A patch of greasy side chains ringed by charged and polar ones poses a double problem: a binder has to cover the hydrocarbon without stranding polar groups away from water. The target here, a DUF1828 domain-containing protein from Neobacillus (possibly just one domain of it), offers such a patch on its helices, beside a strand with backbone groups available for pairing. The binder is a nanobody.

Target sequence: MKLKYQYDKEILTISEKQSESDIEITILFRNEESAKHLEAIRIFFDENDIYTDAIFNTYTDNSHQVIVRKDYYIDFILQLFKQTLLKSITWE

Starting nanobody: QVQLVETGGGLVQPGGSLRLSCTASGFLVRRYHLTWYRQAPGKQRELVAVIIRPDDGTNYTDSVRGRFTISRDNTKNMVYLQMNSLKPEDTAVYYCNVSSGDSWGQGTQVTVSS

All structures and effects on binding described here come from a structure prediction model, and none from a laboratory experiment. Residues are numbered sequentially along each chain, without an antibody numbering scheme.

At the start, nanobody framework residues R45 and L47 make backbone hydrogen bonds with target W91 and I89. The binding loops, CDR1 to CDR3, cover the helices: H33, T35, V50 and I52 gather around target L78, N59 lies against target F81 and K82, and S99 hydrogen-bonds to target D75.

## Variant 1: N59→L/S100→W

With N59→L/S100→W, predicted binding is greatly reduced, and the nanobody has no reliable placement. Leucine cannot make the hydrogen bond from N59 to the backbone of target F81, while tryptophan adds bulk where S100 only grazes target I74 and W91. Either could be responsible.

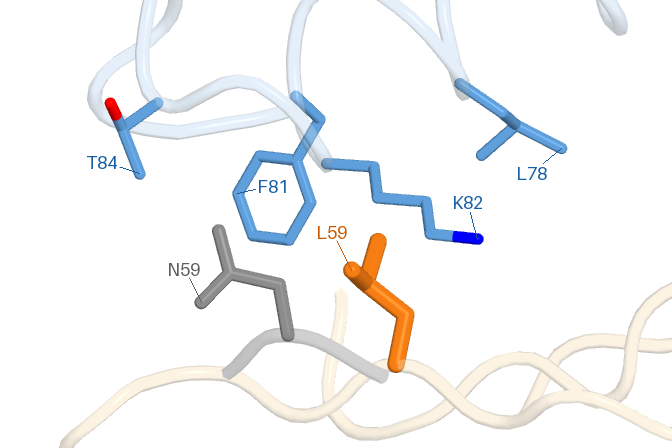
N59→L beside target L78, F81, K82 and T84, with the old side chain in gray, the new one in orange and target residues in blue. These views use one predicted model apiece and draw its polar contacts as dashes; the description keeps to bonds found in a majority of the models.

## Variant 2: H33→N/I52→L/S99→G

H33→N/I52→L/S99→G comes out far behind the start in the prediction. No dependable complex emerges, so only the old contacts offer clues. The edits remove a ring resting on target F44, D75 and L78, reshape a side chain touching target L78 and K82, and delete the hydroxyl bonded to D75.

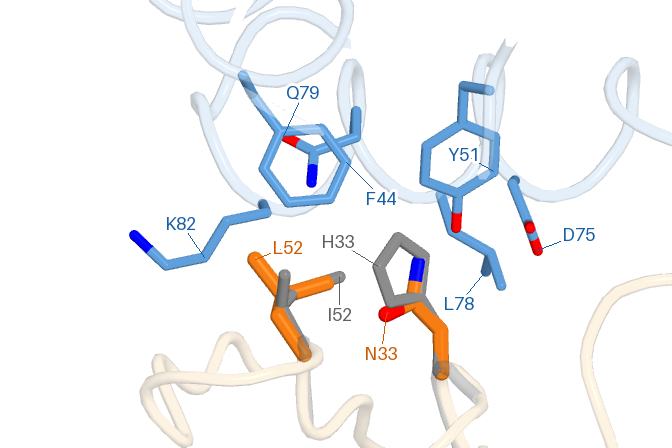
H33→N/I52→L laid onto the earlier pose, near target F44, D75, L78 and K82.

## Variant 3: L28→T

L28→T improves predicted binding and is carried forward. Neither side chain at this CDR1 position keeps in contact with the target, and nanobody R53 loses its hydrogen bond to target N48. The contacts do not explain the gain.

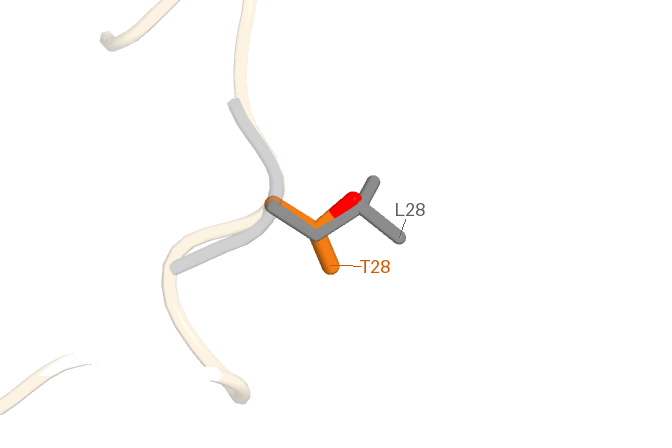
L28→T, with no target residue near enough to draw.

## Variant 4: T35→L/V50→I/I52→S

Predicted affinity falls sharply with T35→L/V50→I/I52→S, and the binding arrangement becomes uncertain. All three original side chains touch target L78. Enlarging two while making the third small and polar may spoil the fit around that leucine.

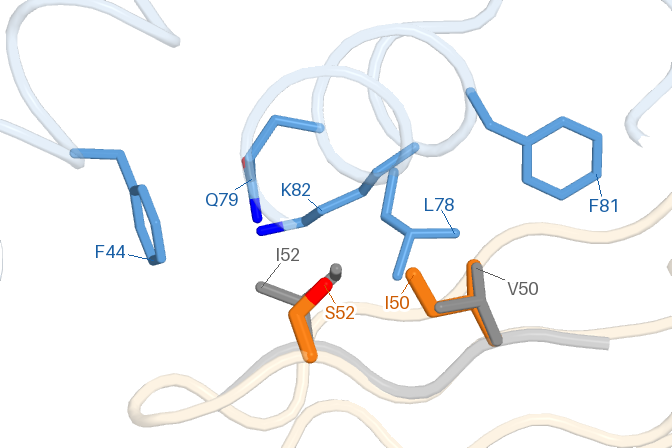
I52→S/V50→I near target F44, L78, F81 and K82.

## Variant 5: H33→F/P54→G/D102→S

The modelled interface improves with H33→F/P54→G/D102→S, and all three edits join T28 in the best design so far. F33 keeps histidine's contacts with target F44, D75 and L78 and adds Q79. A less polar ring plausibly suits this greasy surface, though the edits cannot be credited separately.

Neither G54 nor S102 steadily touches the target. Nanobody I52 loses target L78, but R53 now rests against target F44 and I50, perhaps because the neighboring glycine frees the loop.

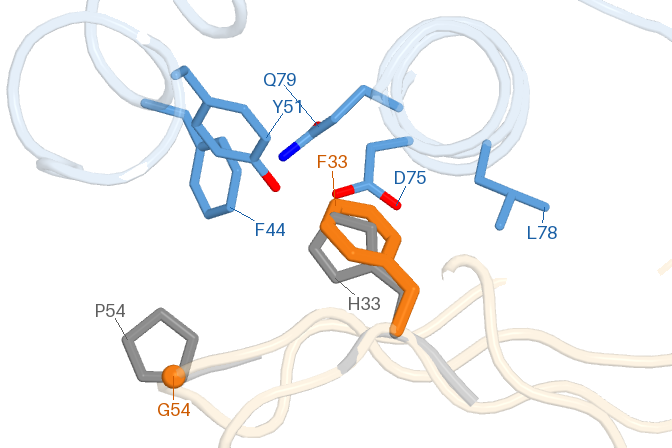
H33→F/P54→G near target F44, D75, L78 and Q79.

## Variant 6: G57→V/S99→R

G57→V/S99→R is expected to hurt badly, and yields no trustworthy complex. Arginine looks like a natural partner for target D75, but may be too long for a spot where serine already reaches it. Valine also restricts the CDR2 backbone where G57 skims target K82.

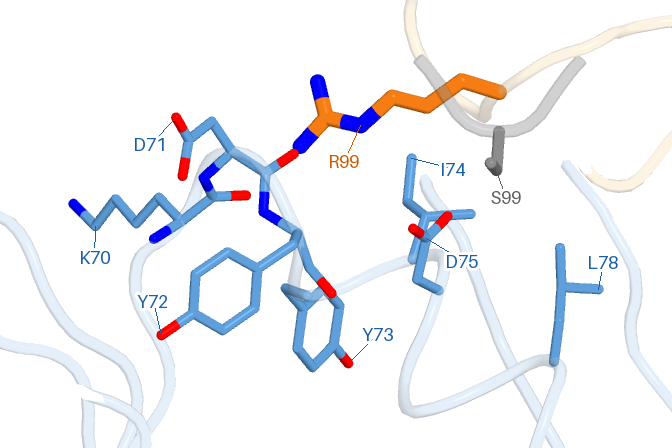
S99→R laid onto the earlier pose, near target I74, D75 and L78.

## Variant 7: F33→P/G57→T

With F33→P/G57→T, the modelled interface deteriorates severely. Proline retains target L78 but gives up F44, D75 and Q79, and nanobody R53 also slips off F44. New packing by T57 against target K82, and by I52 against F44, apparently cannot compensate.

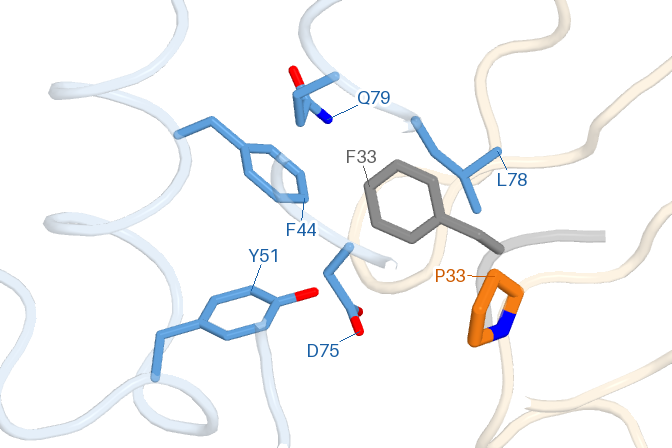
F33→P near target F44, D75, L78 and Q79.

## Variant 8: I52→T/G57→P

I52→T/G57→P strongly reduces predicted binding, leaving the nanobody's position unresolved. Threonine offers less hydrocarbon to target K82 than isoleucine does, and proline may forbid a loop shape that glycine allows.

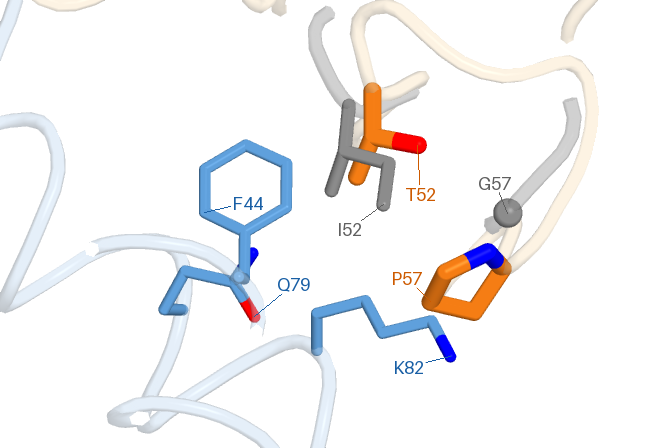
I52→T/G57→P laid onto the earlier pose, near target F44, Q79 and K82.

## Variant 9: F33→R/R53→H

Predicted affinity drops steeply with F33→R/R53→H, and no convincing complex forms. Arginine would bring a charge to the spot where F33 covers target F44 and L78. Histidine may be too short to replace R53, which in the best design so far touches target F44 and I50 and again hydrogen-bonds to N48.

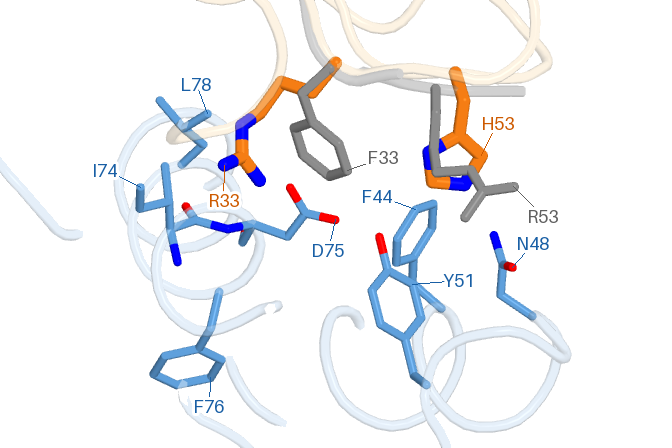
F33→R/R53→H laid onto the earlier pose, near target F44, N48, D75 and L78.

## Variant 10: I52→E/R53→L/S99→W

I52→E/R53→L/S99→W comes out behind in the prediction, despite attractive new contacts. E52 forms a salt bridge with target K82 and a hydrogen bond with Q79, while nanobody Y32 settles against target F44, N48 and I50.

However, L53 and W99 both disengage, giving up hydrogen bonds to target N48 and D75, and framework Y37 loses its bond to target W91. A new salt bridge has to be weighed against losses across the whole interface.

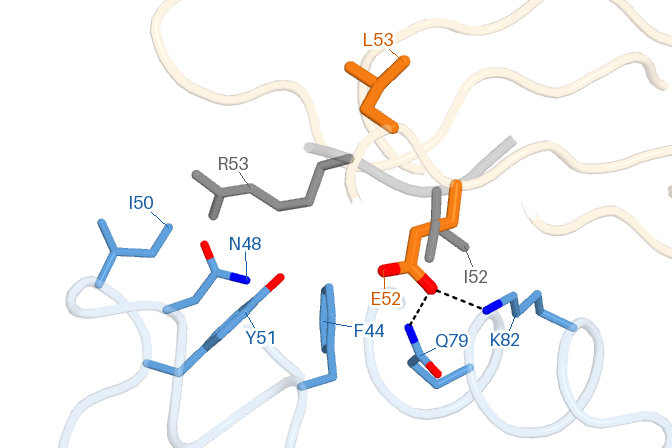
I52→E/R53→L near target F44, N48, Q79 and K82.

## Variant 11: F33→Y/R53→L/N59→S

Predicted binding is reduced by F33→Y/R53→L/N59→S. Tyrosine gains a hydrogen bond to target Q79 but loses F44, and L53 again finds no lasting partner. S59 still touches target F81 and K82 without bonding to their backbone, probably because serine is shorter than asparagine.

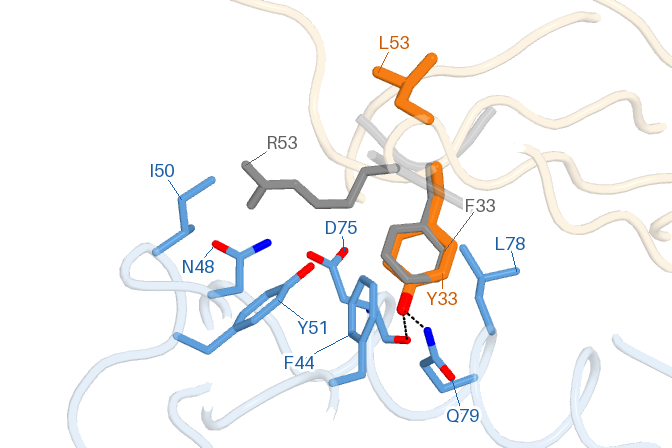
F33→Y/R53→L near target F44, N48, L78 and Q79.

## Variant 12: D56→G

D56→G leaves predicted binding essentially unchanged and is not kept. Neither residue steadily contacts the target, which suggests that this CDR2 charge matters little.

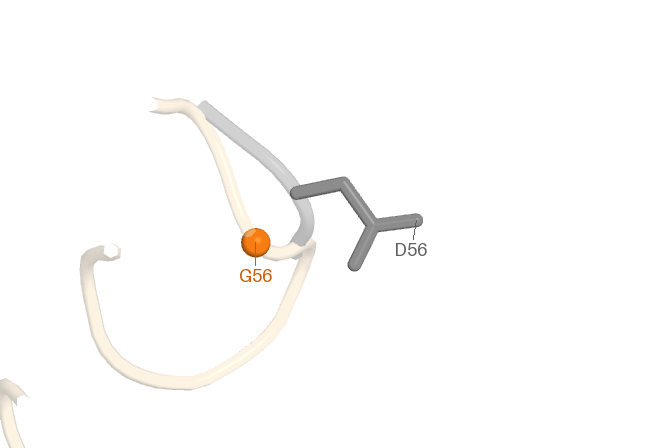
D56→G, with no target residue close enough to show.

## Variant 13: I52→M

I52→M makes predicted affinity fall a long way. Methionine keeps target K82 and even adds Q79, so the contacts alone do not account for the loss. One possibility is that isoleucine's compact, branched shape supports CDR2 in a way that a flexible chain cannot.

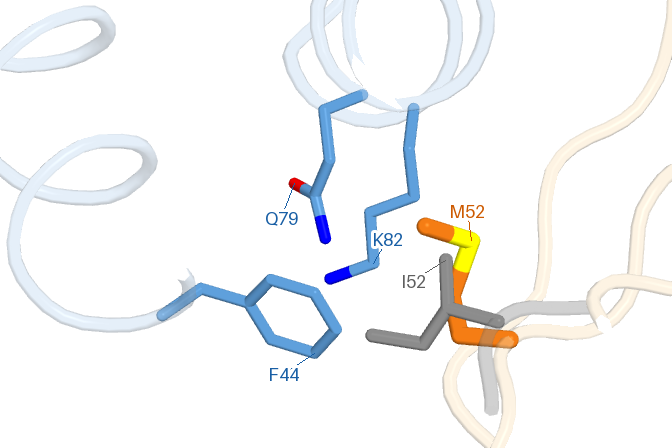
I52→M near target F44, Q79 and K82.

## Variant 14: V50→I/R53→S/N59→P

The modelled interface deteriorates greatly with V50→I/R53→S/N59→P. Isoleucine preserves valine's contacts with target L78 and F81, but S53 lets go of target F44, N48 and I50. P59 stays against target F81 and K82, yet has no hydrogen bond donor to offer their backbone.

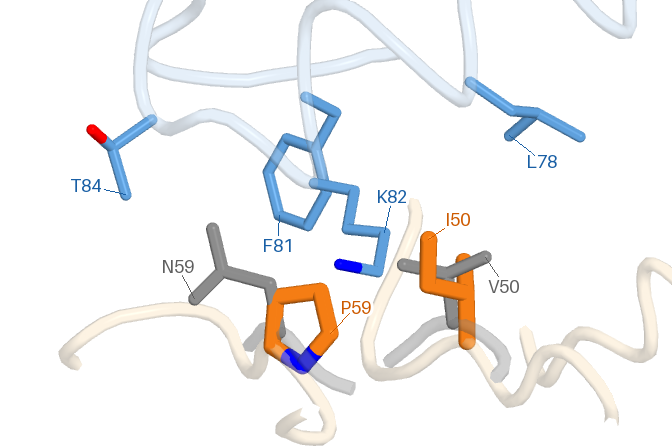
N59→P/V50→I near target L78, F81, K82 and T84.

## Variant 15: T35→Y/N59→W/S99→T

T35→Y/N59→W/S99→T is expected to hurt severely, and the nanobody cannot be placed reliably. Large rings replace small side chains that already touch target L78, F81 and K82, so crowding is a reasonable guess. The effect of the milder edit beside target D75 cannot be separated out.

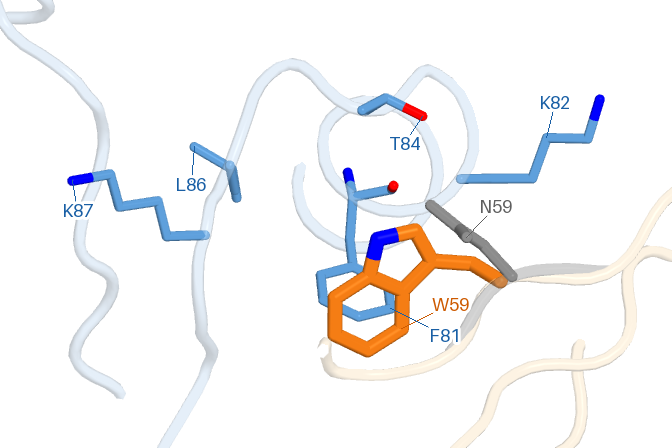
N59→W laid onto the earlier pose, near target F81, K82 and T84.

## Variant 16: F33→L/I52→W/R53→Y

F33→L/I52→W/R53→Y lands far behind in the prediction. Leucine holds target L78 and Q79 but misses F44 and D75, suggesting that greasiness alone does not replace a broad ring. W52 reaches target F44, while Y53 keeps none of arginine's contacts and nanobody V50 loses target L78.

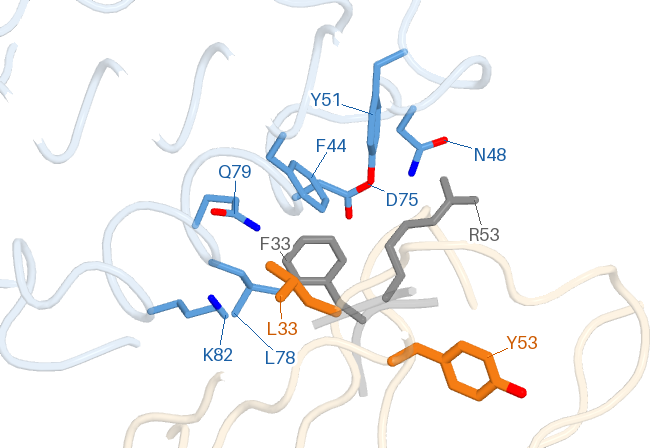
F33→L/R53→Y near target F44, N48, D75 and L78.

## Variant 17: I52→Y/N59→Y/S99→N

With I52→Y/N59→Y/S99→N, predicted binding is greatly reduced. The nanobody docks differently, with Y52 hydrogen-bonding to target D22, Y59 bonding to target E24 and Q65, and N99 left without a steady partner. The new bonds may simply reflect a poor fit at the original site.

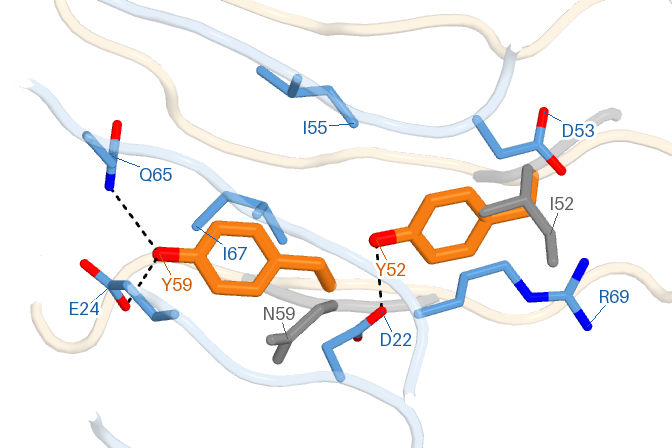
N59→Y/I52→Y with the old binder laid onto the new pose, near target D22, E24, Q65 and I67.

## Variant 18: Y32→R/R53→P

Predicted affinity rises with Y32→R/R53→P, and both edits are kept. R32, like the tyrosine before it, has no steady target contact, and P53 touches only target F44.

The notable change is in unedited nanobody R31, which takes over the hydrogen bond to target N48 and the packing against I50, and adds a salt bridge to D49. The edits may reposition the loops to allow this handover, though neither is tested alone.

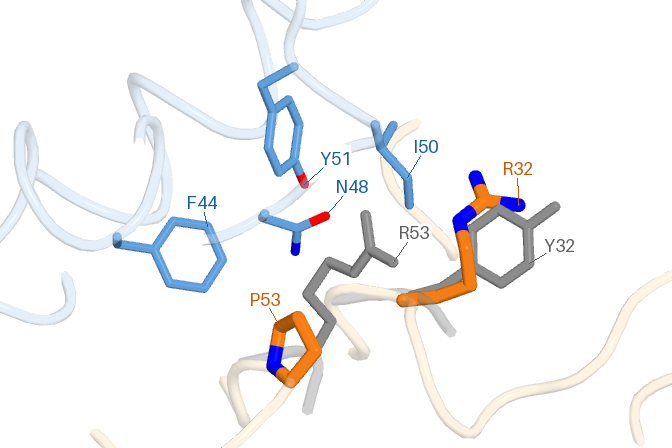
R53→P/Y32→R near target F44, N48, I50 and Y51.

## What this target wants

The best design overall is variant 18, which carries L28→T/Y32→R/H33→F/R53→P/P54→G/D102→S and comes out far ahead of the start in the prediction, with a confidently modelled interface.

Final nanobody: QVQLVETGGGLVQPGGSLRLSCTASGFTVRRRFLTWYRQAPGKQRELVAVIIPGDDGTNYTDSVRGRFTISRDNTKNMVYLQMNSLKPEDTAVYYCNVSSGSSWGQGTQVTVSS

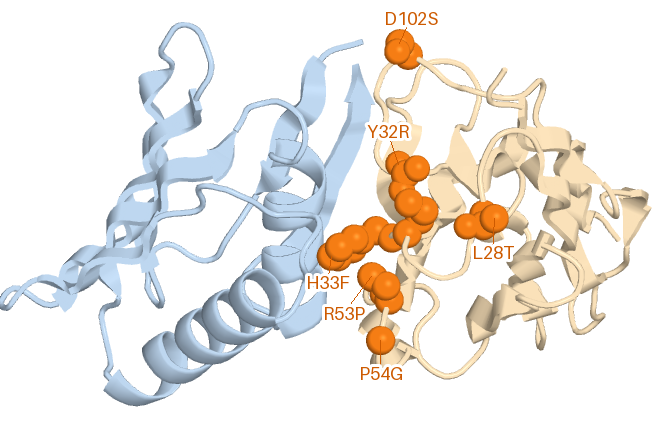
The whole final complex, with the target in pale blue, the binder in pale orange and side chains that differ from the start as orange spheres.

The predictions favor a hydrophobic center with a close fit. Nanobody F33 spans target F44, D75, L78 and Q79, with compact T35 and V50 alongside on L78. Isoleucine is preferred at position 52, against target K82: every variant replacing it falls behind, including methionine on its own.

Around that center, they favor small polar side chains: N59 for the backbone of target F81, and S99 for target D75. They also favor an arginine reaching the target loop from N48 to I50, where its hydrocarbon stem can pack and its charged tip can bond. R31 fills that role in the end, with P53 against target F44.

Along the target strand from I89 to E92, the modelled binder relies on framework Y37, Q44, R45, L47 and W104, which combine backbone pairing, side-chain hydrogen bonds and aromatic packing. These positions are never edited, so their tolerance is unknown.

The predictions disfavor variants with bulky residues at nanobody positions 35, 52, 59 or 99, those that lose the ring at 33, and those that drop R53 without another arginine taking over. Most of that evidence comes from combined edits, so it is firmer as a pattern than for any single substitution.